User: What surface does the binder cover on this phage tail assembly protein from Acetobacteraceae?
The target is: MTKKNVKVIKFDEIEVGGVKYDNVTVRKPTFGEKYLPQKKFKTTPPSPEEFLDYQIQLACKITDLPVEVFMQLESNVGEEIIDFLN
The starting design, a 92-residue minibinder, is: DILEIIIKRYKKKLKKAGIDEEDIRDFEKVAREFKELLIDELRQAEKRGEIDPKYAKKKVKKAFQNFLRNQFIFLLLAQIEENKKKKKKKKD

Modelled complex:
Amino acid sequence: MTKKNVKVIKFDEIEVGGVKYDNVTVRKPTFGEKYLPQKKFKTTPPSPEEFLDYQIQLACKITDLPVEVFMQLESNVGEEIIDFLN
Amino acid sequence: DILEIIIKRYKKKLKKAGIDEEDIRDFEKVAREFKELLIDELRQAEKRGEIDPKYAKKKVKKAFQNFLRNQFIFLLLAQIEENKKKKKKKKD
């Protein structure tokens, strides 16, 4: 069951680097996790490319997934993760 | 166009917050760049026959709102820091 601060997302099994994945646990980021990365942006506001990279990095942090695993998720799963962190 | 309405709403908020016109123009530029990326993705998905138009519009609106809200917050945080510097300089 989904708690307000934690959600489990199930998906069709994938294999990355010999490791099998069929679910992910997602937590909410803290205020600092969400907004302190602004210090790393080249500009304020960041470009769309920088913003999308920031979103991917944050998504990987709150799921504890390697980026290569995250990038192989079905798009609806990745979108669900992004929706939860926002 | 719903996306342009959202841009105008955030522009009004930025102006009320005291963000200068140059930064507001930069915000608009970035907002429209992202709008074009989302519209292009929508067009590609429609060419593939992959989407329900109503669902796709909802997803695009949500993504755009999320993007602009984050950009707005980033600019506010930058302005707060700038205001702190100005108050320090004016203090005896």

Model: The site spans several helices and a proline-rich loop, with both oily and charged side chains. All structures and effects here are a model's predictions, so real binding may differ. Each candidate mutates the reference, the best binder so far, and is compared with it.

User: The first candidate has K to G at position 59 and F to V at position 74, both in the binder's third helix. What happens?

Model: The starting design has no reliable placement on the target, so neither residue has known partners. The pair is predicted to impair binding and is dropped. The placement stays uncertain, leaving no contacts to explain why.

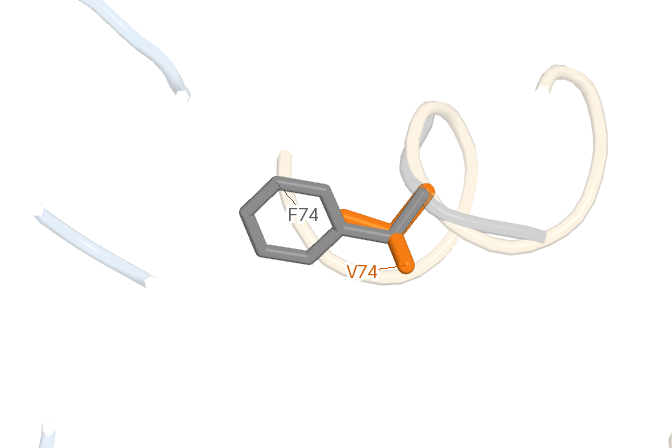
F to V at position 74, with the old binder overlaid on the new pose and no target residue near enough to draw; close-ups show old side chains gray, new ones orange and target residues blue. These views use one predicted model apiece and draw its polar contacts as dashes; the text follows the consensus of the predictions, so the two can differ.

User: What about V to A at position 60?

Model: This third-helix valine also lacks assignable contacts. Shortening it is predicted to be harmless, but the binder remains unsettled and the reference stands.

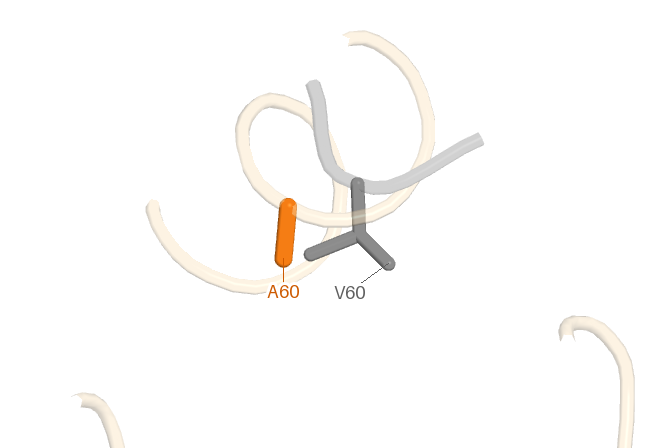
V to A at position 60, with no target residue near enough to draw.

User: And L to M at position 75?

Model: L75, farther along that helix, has no defined partners yet. Methionine is predicted to leave binding about the same. The docking is still unclear, so leucine stays.

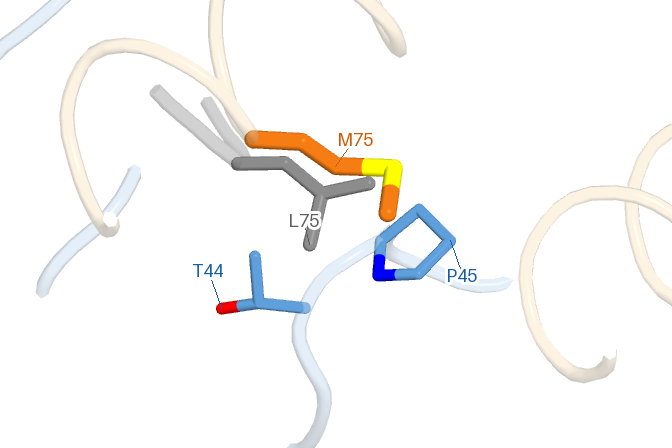
L to M at position 75, beside target T44 and P45.

User: What does V to H at position 30 do?

Model: V30 lies in the binder's second helix, again without known contacts. This candidate is more likely to bind, by the model, and becomes the reference. The binder now has a defined position, with H30 resting against target P46, S47 and P48 and hydrogen bonding to the backbone of P45 and P46. Unlike valine, histidine can donate a hydrogen bond to backbone carbonyls, which probably helps anchor it on the loop.

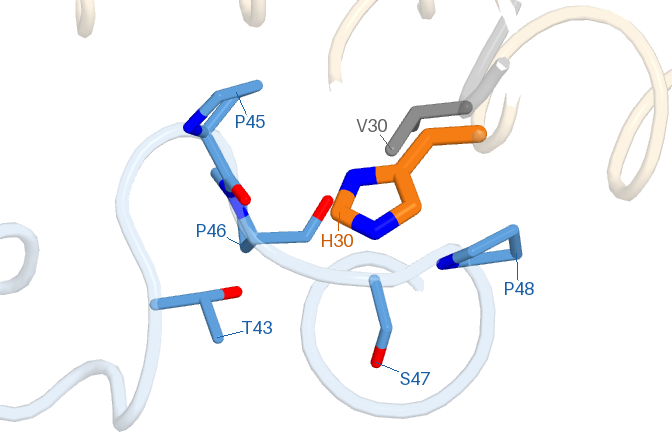
V to H at position 30, with target T43, P45, P46, S47 and P48.

User: How about I to V at position 73?

Model: Binder I73, in the third helix, leans on target Y35. The mutation is predicted to be harmless but is not kept. Valine still reaches Y35, so the smaller side chain seems sufficient. The backbone of binder F74 also gains a hydrogen bond to target Q38.

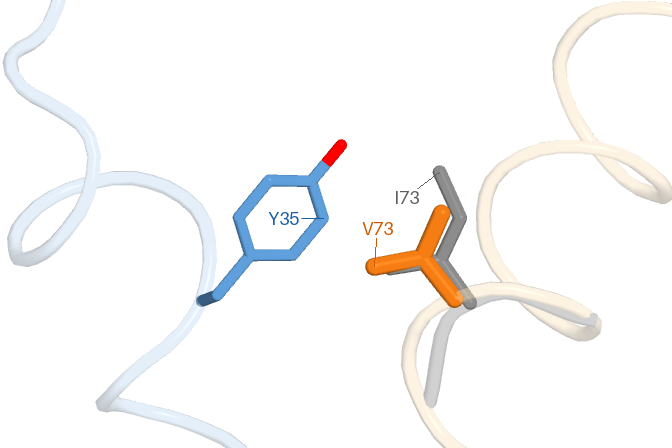
I to V at position 73, beside target Y35.

User: And Y to F at position 55?

Model: Binder Y55, in the third helix, only grazes target E79. The model predicts no real change, and tyrosine stays. Phenylalanine makes no lasting contact, but there was apparently little to lose.

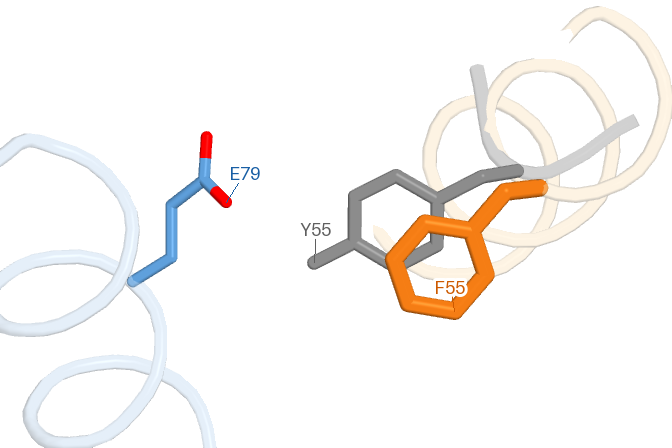
Y to F at position 55, near target E79.

User: What if K to G at position 59 comes alone?

Model: Binder K59 now lies against target E79 and forms a salt bridge with it. Glycine is predicted to be harmless, though it is not adopted. It loses that contact, while binder N70 and the F74 backbone gain hydrogen bonds to target N86 and Q38, and binder R69 moves away from the like-charged target K34. The bridge may be dispensable, or these shifts may compensate.

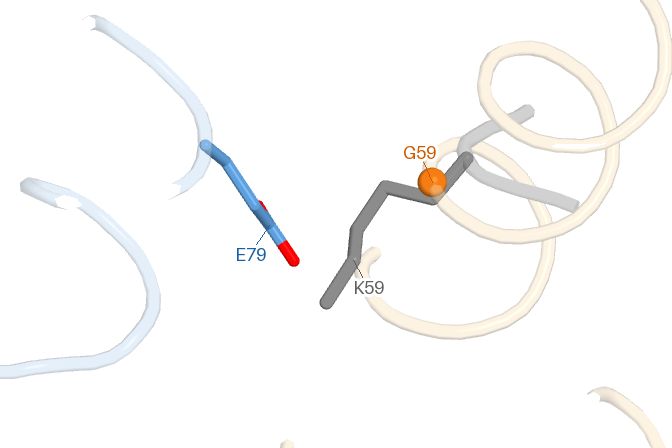
K to G at position 59, near target E79.

User: And K to R at position 59?

Model: Against the same lysine, paired with target E79, arginine is about as likely to bind, by the model. The reference is unchanged. Arginine bridges to both E79 and D83, and binder N70 bonds to target N86, yet extra charge pairing here seems to buy little.

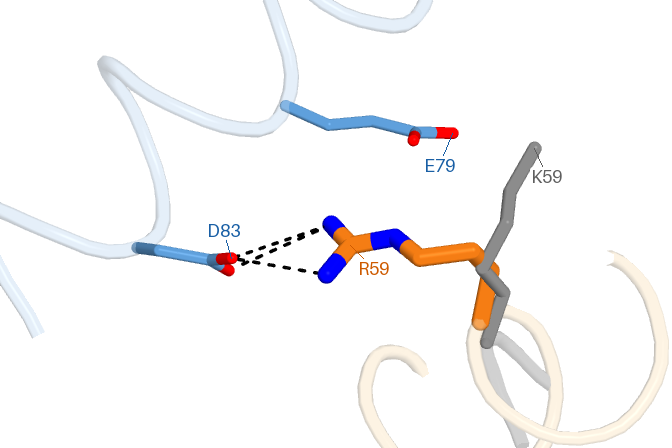
K to R at position 59, with target E79 and D83.

User: What about K to Q at position 59 with Q to N at position 71?

Model: Besides K59's salt bridge, this involves binder Q71 in the third helix, which sits against target P45 and P46 and hydrogen bonds to the P46 backbone. The pair is predicted to strengthen binding, and both mutations carry forward. Q59 merely brushes E79, while N71 keeps the loop contacts. Binder F27 now meets target P45, and binder Y55 and N70 hydrogen bond to target E79 and N86. The shorter amide may let the binder sit closer, but neither mutation can be credited alone.

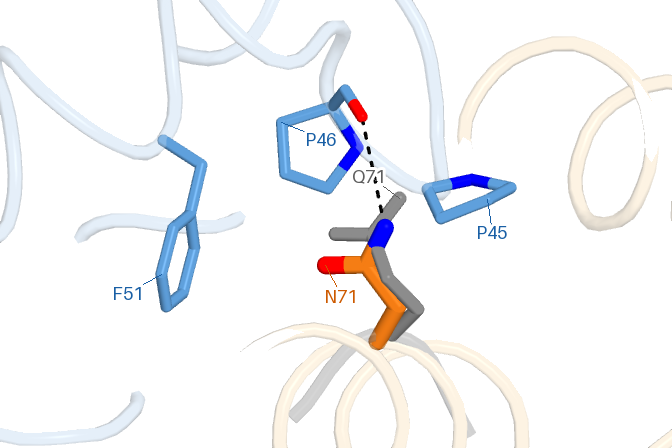
Q to N at position 71, with target P45, P46 and F51.

User: How do E to V at position 33 and F to M at position 74 fare?

Model: Binder E33, in the second helix, touches target P48, while F74 nestles among target Y35, Q38, F41, P46, F51 and Y54. The pair is predicted to weaken binding greatly and is discarded. V33 still touches P48, but M74 retains only F41, P46 and Y54. Binder Y55 loses its bond to E79, although binder N70 and L77 pick up target Y35 and L36. Losing a ring from an aromatic pocket is a plausible cause, but the mutations are not separated.

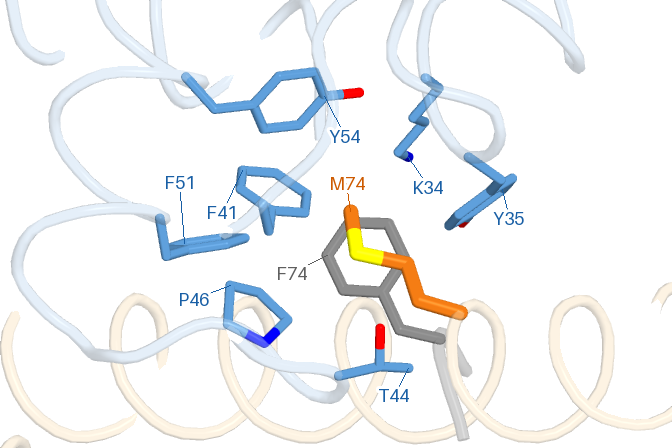
F to M at position 74, amid target K34, Y35, F41, T44, P46, F51 and Y54.

User: What does Y to F at position 55 do in this reference?

Model: Binder Y55 now hydrogen bonds to target E79. Removing its hydroxyl is predicted to be harmless, and the reference stays. Phenylalanine has no persistent contact, which suggests the bond contributes little.

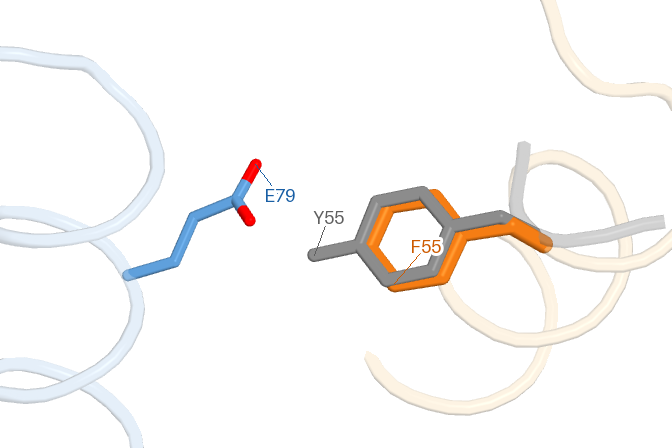
Y to F at position 55, beside target E79.

User: And N to Y at position 66?

Model: Binder N66, in the third helix, touches target N86. Tyrosine is predicted to improve binding and joins the reference. It lies across target I82, D83 and N86 and hydrogen bonds to D83. A broad ring with a polar tip probably suits this mixed surface, even though binder F74 loses touch with target F51.

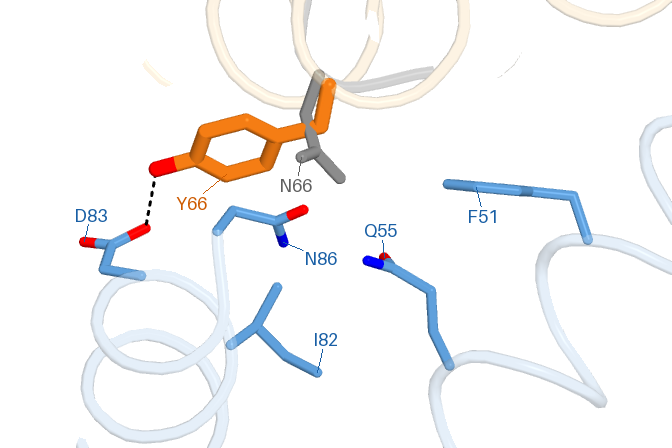
N to Y at position 66, with target F51, Q55, I82, D83 and N86.

User: What happens with N to D at position 70?

Model: Binder N70, one helical turn along, rests on target F51 and hydrogen bonds to N86. This candidate is much less likely to bind, by the model, so asparagine stays. D70 touches target F51 and Y35 and bonds to Y35, while binder R69 takes over bonding to N86. At the loop, binder F27 loses P45, F67 loses S47 and N71 loses its P46 bond. A negative charge among aromatic rings may be costly and shift the binder away from the loop.

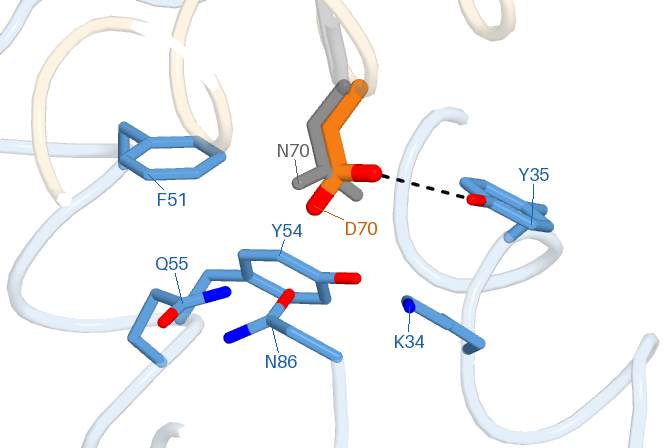
N to D at position 70, with target K34, Y35, F51, Y54, Q55 and N86.

User: And I to M at position 73?

Model: Binder I73 still contacts target Y35. Predicted binding hardly changes, and isoleucine remains. Methionine meets the same ring, as valine does, so this spot seems to accept various hydrophobic shapes.

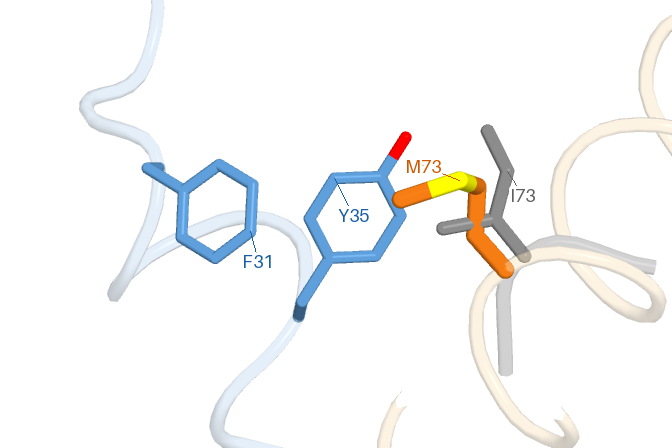
I to M at position 73, with target F31 and Y35.

User: What about F to I at position 67?

Model: Binder F67, in the third helix, fits against target S47, P48 and F51. Isoleucine is predicted to be very harmful and is rejected. The binder no longer has a reliable placement. A shorter, branched side chain probably cannot replace a flat ring against proline and phenylalanine.

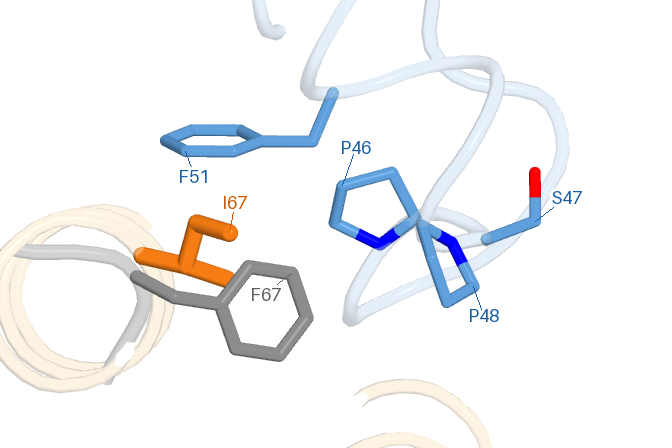
F to I at position 67, with target P46, S47, P48 and F51.

User: And D to L at position 23?

Model: Binder D23, in the second helix, only skims target T44 and P45. Leucine is predicted to be helpful and is kept. It settles against T44, and binder H30 gains contact with target T43. An uncharged side chain likely suits threonine's methyl group better than a carboxylate does.

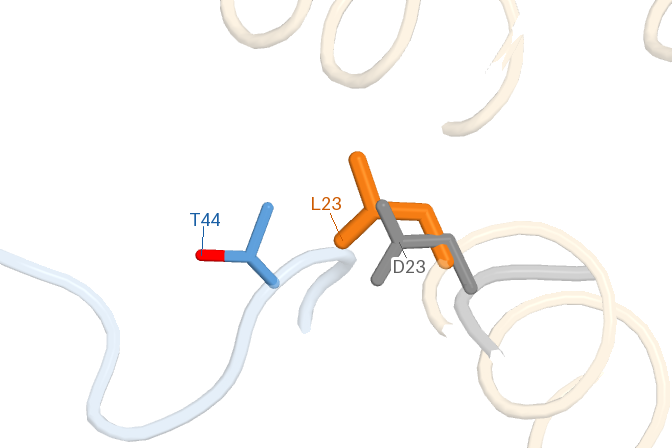
D to L at position 23, beside target T44.

User: Which design is best overall?

Model: That last candidate, which carries L23, H30, Q59, Y66 and N71. It has a confidently modelled interface and is far more likely to bind than the start, by the model.
Its sequence is: DILEIIIKRYKKKLKKAGIDEELIRDFEKHAREFKELLIDELRQAEKRGEIDPKYAKKQVKKAFQYFLRNNFIFLLLAQIEENKKKKKKKKD

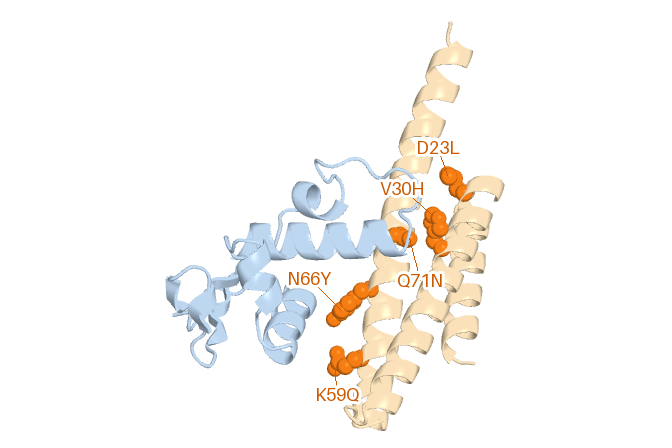
The final complex, with the target pale blue, the binder pale orange and side chains that differ from the start as orange spheres.

User: What does this target want from a binder?

Model: The predictions favor a close fit around the target's T43 to P48 stretch. Binder H30 and N71 supply hydrogen bonds to its backbone, while hydrophobic L23, F27, F34 and L75 cover its side chains. They also favor an aromatic ring at binder position 67 against target P48 and F51, and probably another at 74 among target Y35, F41, P46 and Y54. Tyrosine at 66 suits target I82, D83 and N86, and a neutral amide suits 70.

Binder position 73 accepts the hydrophobic residues tried, while the salt bridge from 59 and the hydrogen bond from 55 appear optional. The predictions argue against aspartate at 70, prefer leucine to aspartate at 23, and warn against giving up the ring at 67 or, less certainly, at 74.